# Designing a nanobody against a DUF3055 family protein

The target is a DUF3055 family protein from Bacillaceae.

Target sequence: MKNISYLKDEIQDAKAQFISFKGDNKRFDLVIFTSPFFSEDKIVLDLNTNKYSKLNQETIEKTSDVEHALHYNEMEADEFRLFVKPLLKSDS

Starting nanobody, numbered sequentially rather than by an antibody scheme: QVQLQESGGGLVQAGGSLRLSCAVSGITVSSAYMYWYRQAPGKQRELVAIIGPTGRTGYADSAKGRFTISRDNTKNTVYLQMDNLKPEDTAVYYCNAILKSRDYWGQGTQVTVSS

Folding the sequences together gives this model.
Amino acid sequence: MKNISYLKDEIQDAKAQFISFKGDNKRFDLVIFTSPFFSEDKIVLDLNTNKYSKLNQETIEKTSDVEHALHYNEMEADEFRLFVKPLLKSDS
Amino acid sequence: QVQLQESGGGLVQAGGSLRLSCAVSGITVSSAYMYWYRQAPGKQRELVAIIGPTGRTGYADSAKGRFTISRDNTKNTVYLQMDNLKPEDTAVYYCNAILKSRDYWGQGTQVTVSS
């Protein structure tokens, strides 16, 4: 009988940026998690729907990573991109 | 080579208006996310206004109702119309563009609002 073991078991610090804004049809209450563990991606969590997506400057433009992952309609996704894209900047 | 050049800053009395311009070369403004930021002495740089590729705009609460971002695609230029200016609007205003994963900044233009 084989015992279960962790493939990875690390504790790391992460930054959480809490941001809220109103769009025309929706209030956005988001947490953006940054950690070296995510490399160039950030995890964006919608506190109102408990949905999240792992995003970077490229994937935030994709329907699969925003509309589908976060359950946003076209208008909500456009508003989300407008305000969130500058928050996905990374230092060079 | 991408360049962003702000202009239109200066001294203005409270209640007055200014129009800032950001002339852009090397990228097409209608393909980018374009931003105005400002930084007052001793304060962190803050977002003021946004215009995205679809033409949709967004504003910080401090700018809503007084400032209007727009663009002219034939001149490849982004504007910030600032009306009913207040002393607390005094800052260096920066134009910023994001295209794909590239981030571009202008040099800034000083806006000073006297009482």
């Amino acid at each position: 009988m084989k015992n279960i073991s962790y493939l990875k078991d690390e504790i790391q610090d992460a930054k959480a940026q809490f941001i809220s804004f109103k769009g025309d049809n929706k209030r956005f209450d988001l947490v953006i998690f940054t950690s070296p563990f995510f490399s160039e991606d950030k995890i964006v969590l919608d506190l109102n729907t408990n949905k999240y997506s792992k995003l970077n400057q490229e994937t935030i433009e994709k329907t699969s990573d925003v509309e589908h992952a976060l359950h946003y309609n076209e208008m909500e996704a456009d508003e989300f991109r407008l305000f969130v894209k500058p928050l996905l900047k990374s230092d060079s | 080579q991408v360049q962003l050049q702000e202009s239109g800053g200066g001294l203005v009395q409270a209640g007055g208006s200014l129009r800032l311009s950001c002339a852009v070369s090397g990228i097409t403004v209608s393909s980018a996310y374009m931003y105005w930021y400002r930084q007052a002495p001793g304060k962190q740089r803050e977002l003021v206004a946004i215009i995205g590729p679809t033409g949709r705009t967004g504003y910080a609460d401090s700018a809503k109702g007084r400032f209007t971002i727009s663009r002219d695609n034939t001149k490849n230029t982004v504007y910030l119309q600032m009306d009913n200016l207040k002393p607390e609007d005094t800052a260096v205003y920066y134009c910023n563009a994001i295209l794909k994963s590239r981030d571009y900044w202008g040099q800034g233009t000083q806006v000073t609002v006297s009482s």

All structures and binding effects described here are predicted by computation, and none has been measured.

## The CDR loops and the target's charged residues

Q: In the binder's CDR1, Y33 hydrogen-bonds to target E61 and packs against E61, L82 and K85. In CDR3, S101 rests on target Q57. How does Y33G+S101N compare with the starting design?

A: It is predicted to bind more weakly, so the starting design remains the current lead. No reliable pose emerges from which to read new contacts. Glycine removes both the ring and its hydroxyl, a plausible cost, although S101N may also contribute.

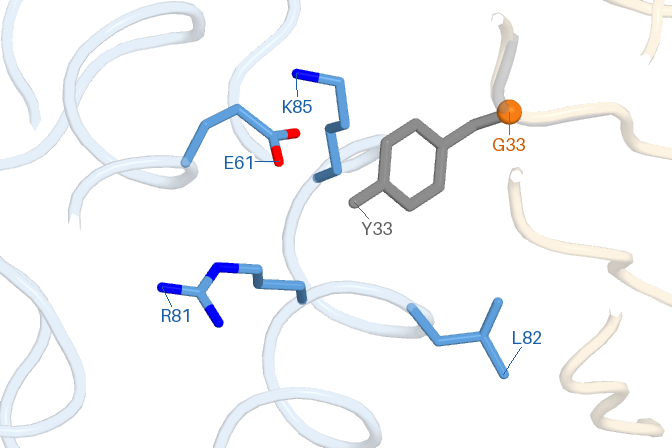
Y33G is overlaid on the earlier pose, with the old side chain gray, the new residue orange and target E61, L82 and K85 blue. These views use one predicted model apiece and draw its polar contacts as dashes; the discussion ignores those that don't recur across predictions.

Q: Binder T57 in CDR2 grazes target L82, while binder I98 in CDR3 lies against target K85 and K89. What does T57A+I98Y do?

A: The pair is computed to be unfavorable, and its placement is uncertain. The tyrosine hydroxyl may be hard to accommodate, or threonine may help shape CDR2, but the two effects cannot be separated.

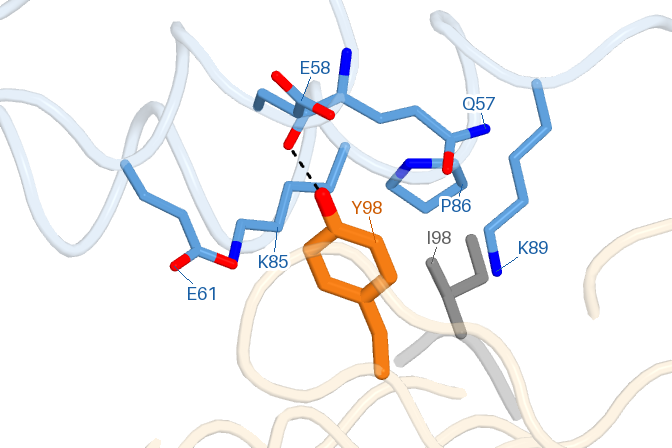
I98Y is shown with target Q57, E61, K85 and K89.

Q: Binder Y35 contacts target P86, and binder D103 packs against target K89 and forms a salt bridge with it. Where does Y35F+D103Y rank?

A: It ranks lower than the current lead and has no dependable pose. Tyrosine cannot replace aspartate's negative charge beside a lysine, and phenylalanine lacks the hydroxyl of Y35. Either loss could matter.

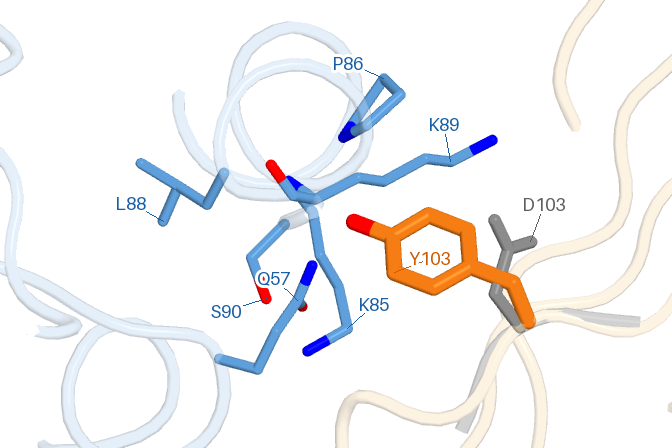
D103Y is overlaid on the earlier pose near target K85, P86 and K89.

Q: Binder R56 makes salt bridges to target D24 and E79 and lies along D78, E79 and L82. Binder G58 only brushes target L82 and F83. What follows from R56T+G58K?

A: The variant is predicted to be deleterious and is set aside. Its contacts are unresolved, but threonine is short and uncharged, and a lysine two positions along may not reach the same acidic partners.

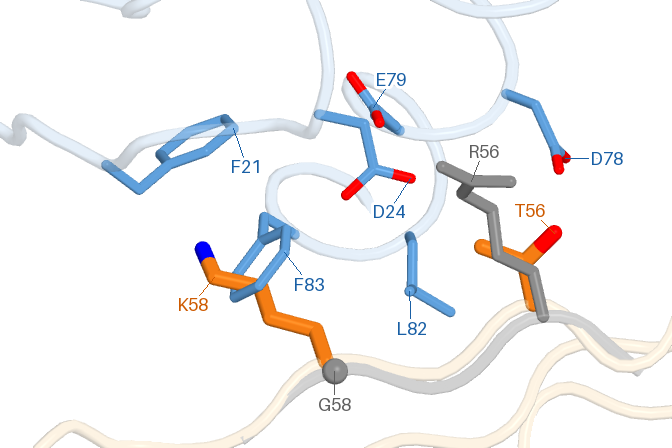
R56T+G58K is overlaid on the earlier pose beside target D24, E79, L82 and F83.

## Packing against the target's helices

Q: Binder I50 in CDR2 sits on target L82 and F83, and binder I98 on target K85 and K89. How does I50L+I98F fare?

A: It is predicted to bind much more tightly and becomes the current lead, so both substitutions carry forward. L50 keeps the same hydrophobic partners, while F98 packs against target Q57, I60, E61 and K85.

The pose also shifts. Binder Y33 leaves target E61 and K85 and hydrogen-bonds to D78, while binder Y35 gains packing with target L82 and a hydrogen bond to its backbone. The broad phenyl ring probably suits a surface made of I60 and the carbon-rich stems of polar side chains, spanning two helical segments. Leucine's different branching may also help the binder settle, so the credit belongs to the pair.

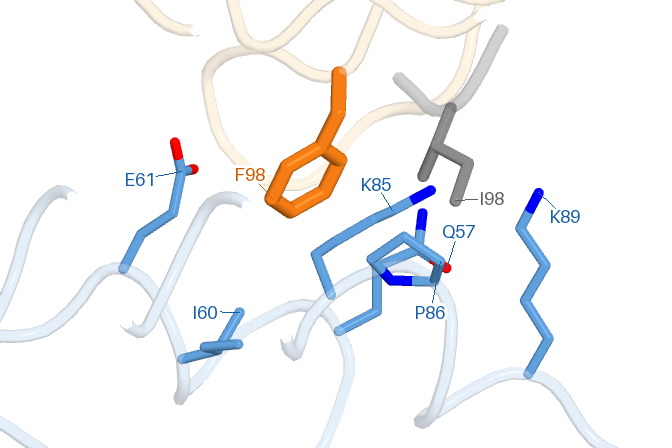
I98F is shown among target Q57, I60, E61, K85 and K89.

Q: Binder Y35 now hydrogen-bonds to the backbone of target L82 and contacts L82, K85 and P86. Binder P53 in CDR2 skims target D78. What is the effect of Y35M+P53E?

A: It is computed to be strongly unfavorable, with no trustworthy pose. Methionine cannot donate tyrosine's hydrogen bond, and glutamate would bring a negative charge near the acidic target D78. Both are plausible causes.

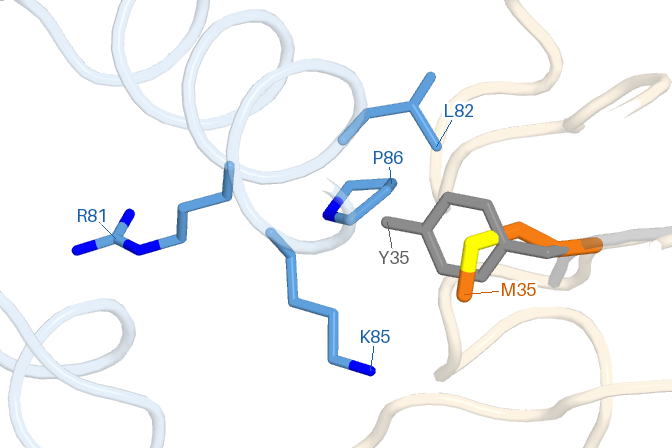
Y35M is overlaid on the earlier pose near target L82, K85 and P86.

## CDR3 and CDR2 contacts

Q: Binder S101 packs against target E58 and hydrogen-bonds to the E58 backbone and to E61, while its own backbone bonds to target Q57 and E61. Binder P53 lies at the edge of target D78. How does P53Y+S101E compare?

A: This variant ranks far lower and cannot be placed reliably. A glutamate beside target E58 and E61 probably suffers charge repulsion, and replacing proline could also alter the shape of CDR2.

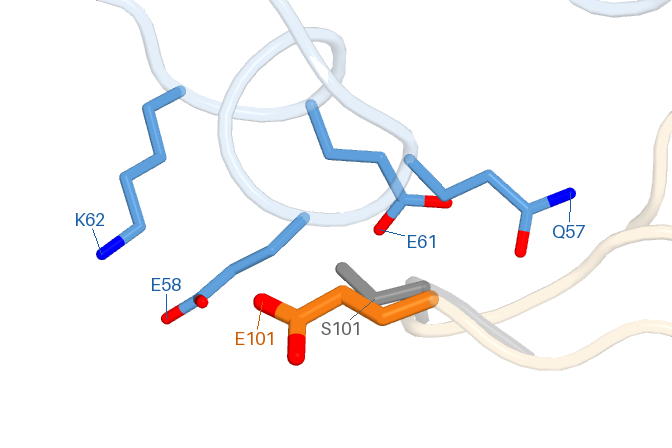
S101E is shown with target Q57, E58, E61 and K62.

Q: Binder T57 lightly touches target F83, and binder F98 covers target Q57, I60, E61 and K85. What happens with T57M+F98N?

A: The variant is predicted to bind more weakly. M57 stays peripheral, and N98 trades the ring's packing for a hydrogen bond to target K85. Packing on K85 passes from binder Y35 to Y33, binder K100 loses its backbone bond to target E61, and binder S101 switches a bond from the backbone of target E58 to that of Q57. A small polar side chain seems a poor replacement for the ring, although T57M is not tested separately.

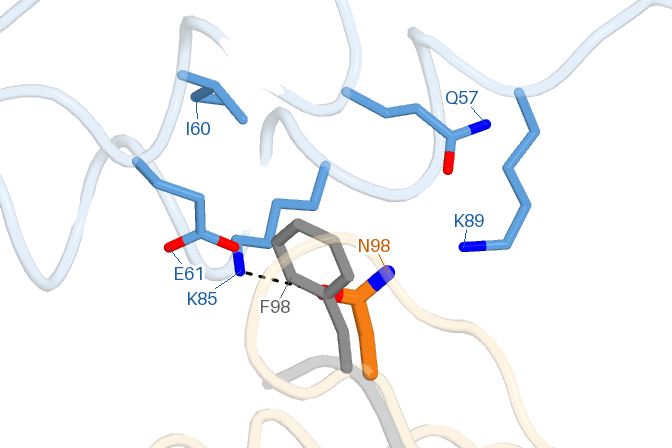
F98N is shown beside target Q57, I60, E61 and K85.

Q: F98V+S101Y changes the binder's ring between target I60 and K85, along with its serine at target Q57, E58 and E61. What is the result?

A: It is predicted to be strongly deleterious, and no clear binding pose is found. Valine is hydrophobic but probably too short to span the ring's site, while tyrosine may crowd a loop whose backbone approaches the target closely.

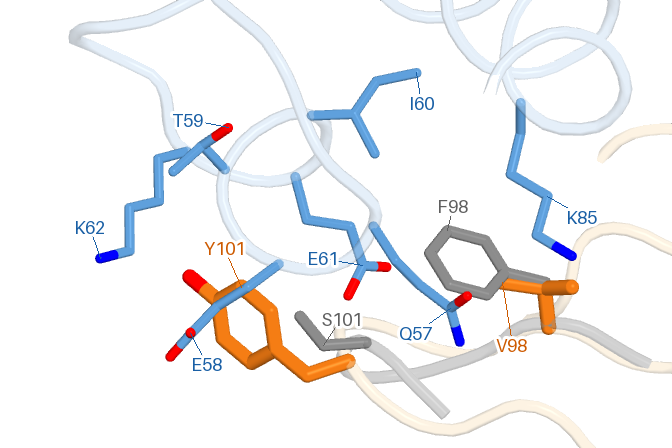
F98V+S101Y is overlaid on the earlier pose with target Q57, E58, I60, E61 and K85.

Q: In the current lead, binder R56 hydrogen-bonds to the backbone of target K22, forms a salt bridge with E79 and lies across L82 and F83. Binder S101 bonds to target Q57, E58 and E61. Where does R56W+S101Y rank?

A: It ranks much lower, with its contacts left uncertain. Tryptophan offers a packing surface but lacks arginine's charge and flexibility. The bulky tyrosine at 101 could equally be responsible.

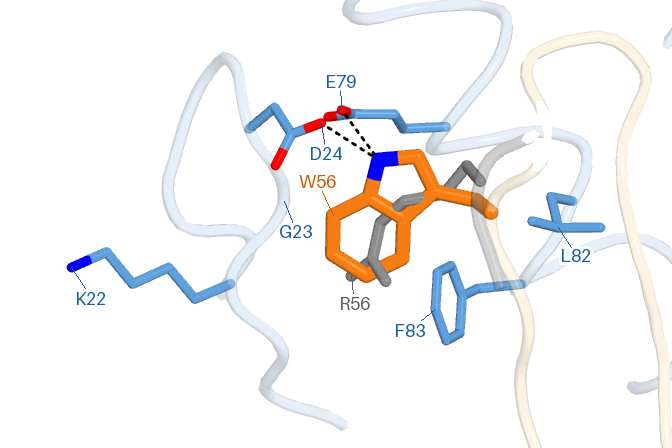
R56W is shown near target K22, E79, L82 and F83.

Q: Binder G52 in CDR2 just reaches target L82, and binder K100 in CDR3 uses its backbone to hydrogen-bond to target E61. What does G52I+K100R do?

A: The result is computed to be highly unfavorable, without a reliable pose. Arginine preserves the charge and could make the same backbone bond, so suspicion falls more on isoleucine, which may not fit where glycine does. The pair does not prove this.

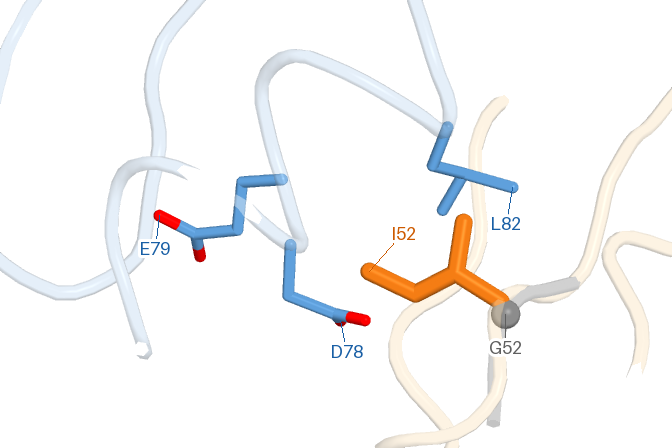
G52I is overlaid on the earlier pose beside target D78, E79 and L82.

Q: G52F+S101R replaces the binder's glycine near target L82 and its serine against target E58 and E61. How does it fare?

A: It is predicted to bind far more weakly, and its position on the target is unclear. Arginine would complement the nearby acids in charge, but both substitutions put large side chains in place of very small ones. Crowding at either site may outweigh that attraction.

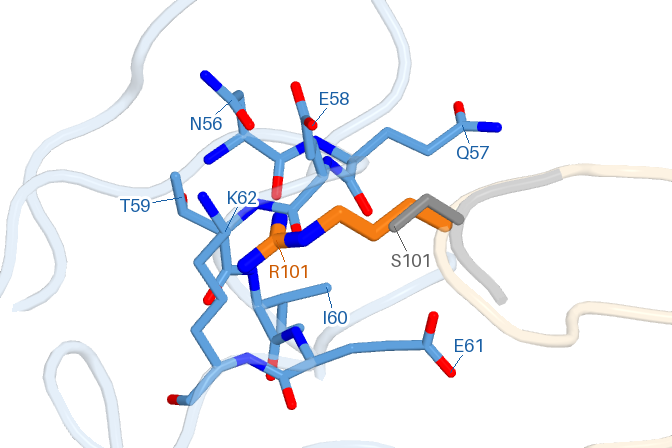
S101R is overlaid on the earlier pose with target Q57, E58 and E61.

## Around target L82, K85 and E61

Q: Binder Y35 bonds to the backbone of target L82 and rests on L82, K85 and P86, while binder T57 grazes target F83. What comes of Y35R+T57L?

A: The pair is predicted to be highly deleterious and yields no firm pose. Arginine removes the aromatic ring and puts a positive charge near target K85, which may explain the drop. The role of leucine is unknown.

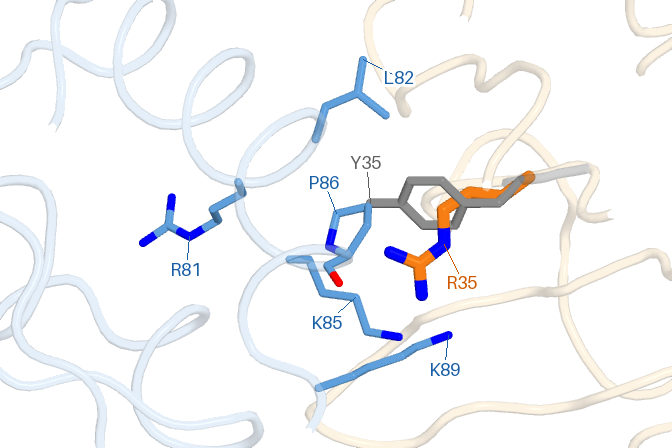
Y35R is overlaid on the earlier pose among target R81, L82, K85 and P86.

Q: Binder F98 packs between target Q57, I60, E61 and K85, and binder S101 bonds to target Q57, E58 and E61. How does F98N+S101T compare?

A: It ranks far lower than the current lead. N98 contacts and hydrogen-bonds to target K85, while T101 keeps only the packing on target E58. The bonds from binder K100 to target E61 and from binder D103 to target Q57 disappear, and binder Y33 replaces Y35 against target K85. The drop exceeds that of T57M+F98N, suggesting that even threonine's extra methyl group disturbs the loop.

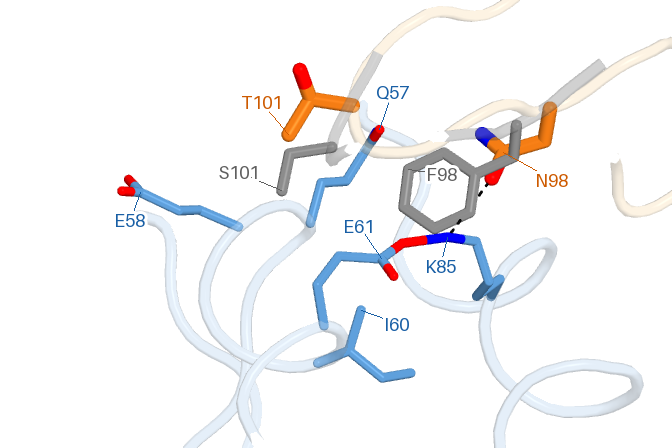
F98N+S101T is shown with target Q57, E58, I60, E61 and K85.

Q: Binder D103 hydrogen-bonds to target Q57 and forms a salt bridge with K85. Binder R56 reaches target K22, E79, L82 and F83. What is the effect of R56W+D103T?

A: The variant is predicted to bind much more weakly. Its new contacts cannot be assigned, but each substitution removes the binder's half of a salt bridge, so poorer charge pairing is a likely reason.

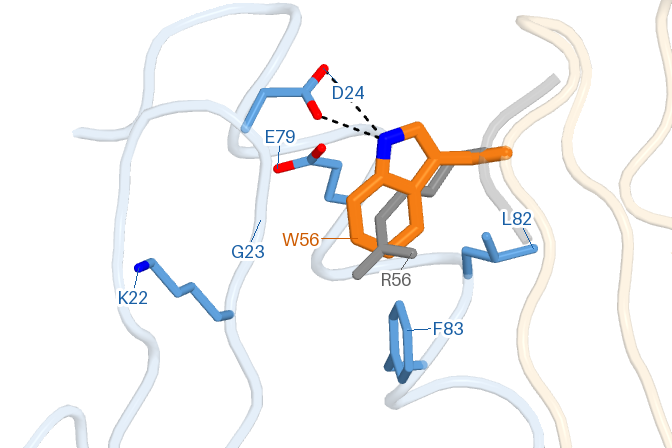
R56W is shown beside target K22, D24, E79 and F83.

Q: Binder T54 in CDR2 now only skims target D78, and binder S101 bonds to target Q57, E58 and E61. What does T54R+S101N do?

A: It is computed to be unfavorable. R54 gains packing and a salt bridge with target E74. N101 keeps the contact with target E58 and its backbone bond to E61, but loses serine's other hydrogen bonds. Target Q57 also loses its packing with binder F98 and its bond to binder D103. The loosened CDR3 network appears to cost more than the new salt bridge offers.

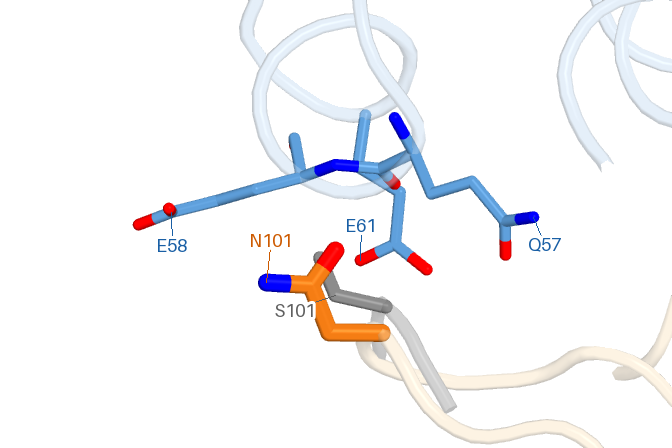
S101N is shown with target Q57, E58 and E61.

Q: Binder G52 makes only glancing contact with target L82, as does binder L99 in CDR3 with target E61. Where does G52L+L99P rank?

A: It ranks much lower, and no pose can be trusted. The faint original contacts do not explain this. Leucine may crowd the glycine site, or proline may distort the CDR3 backbone.

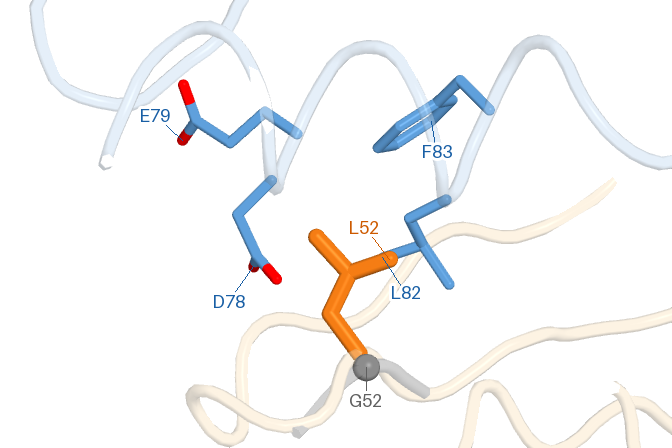
G52L is overlaid on the earlier pose near target D78, E79, L82 and F83.

Q: Binder L99 brushes target E61, and the backbone of binder K100 hydrogen-bonds to that same residue. How does L99R+K100Y fare?

A: It is predicted to bind more tightly and becomes the current lead. R99 forms a salt bridge with target E61, and Y100 preserves the backbone bond. Binder Y35 loses its packing on target K85, and binder S101 its bond to the backbone of target E58. Turning a marginal contact into a charge pair probably outweighs these losses, although neither substitution is tested alone.

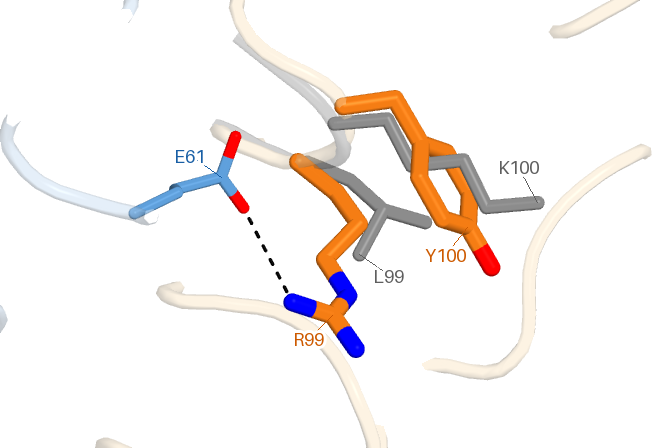
L99R+K100Y is shown beside target E61.

## The interface as a whole

The best design overall carries I50L+I98F+L99R+K100Y. It is predicted to bind much more tightly than the starting nanobody, with a confidently modelled interface.

Final sequence: QVQLQESGGGLVQAGGSLRLSCAVSGITVSSAYMYWYRQAPGKQRELVALIGPTGRTGYADSAKGRFTISRDNTKNTVYLQMDNLKPEDTAVYYCNAFRYSRDYWGQGTQVTVSS

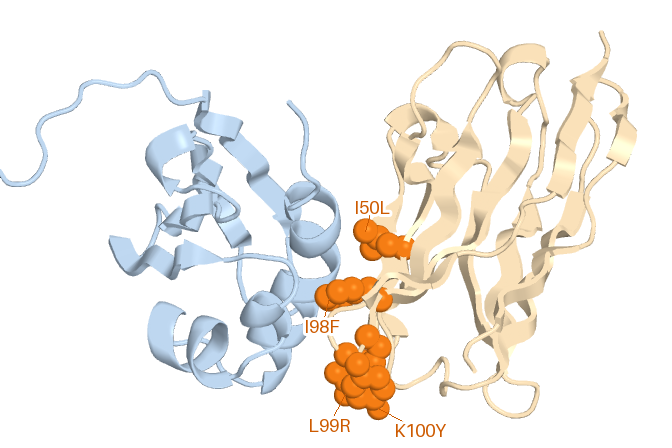
The whole final complex shows the target in pale blue, the binder in pale orange and the side chains that differ from the start as orange spheres.

The predictions favor a binder that covers the target's hydrophobic L82, F83 and P86 and surrounds them with hydrogen bonds. Binder L50 and framework L47 supply aliphatic packing. Tyrosines at binder positions 33 and 35 add packing while bonding to target D78 and the L82 backbone, respectively. The long binder R56 crosses target L82 and F83 to reach the K22 backbone.

In the binder's CDR3, they favor a nonpolar aromatic ring at 98 between target I60 and K85, a positive side chain at 99 for target E61, and an acidic one at 103 for target Q57 and K85. Position 100 makes its contact through the backbone and accepts tyrosine, while a small serine at 101 appears to let the loop lie close to target Q57, E58 and E61.

The predictions disfavor variants that enlarge binder G52 or S101, shrink F98, replace Y33 or Y35, or remove the charge of R56 or D103. Because the substitutions come in pairs, each of these single-position preferences is an inference.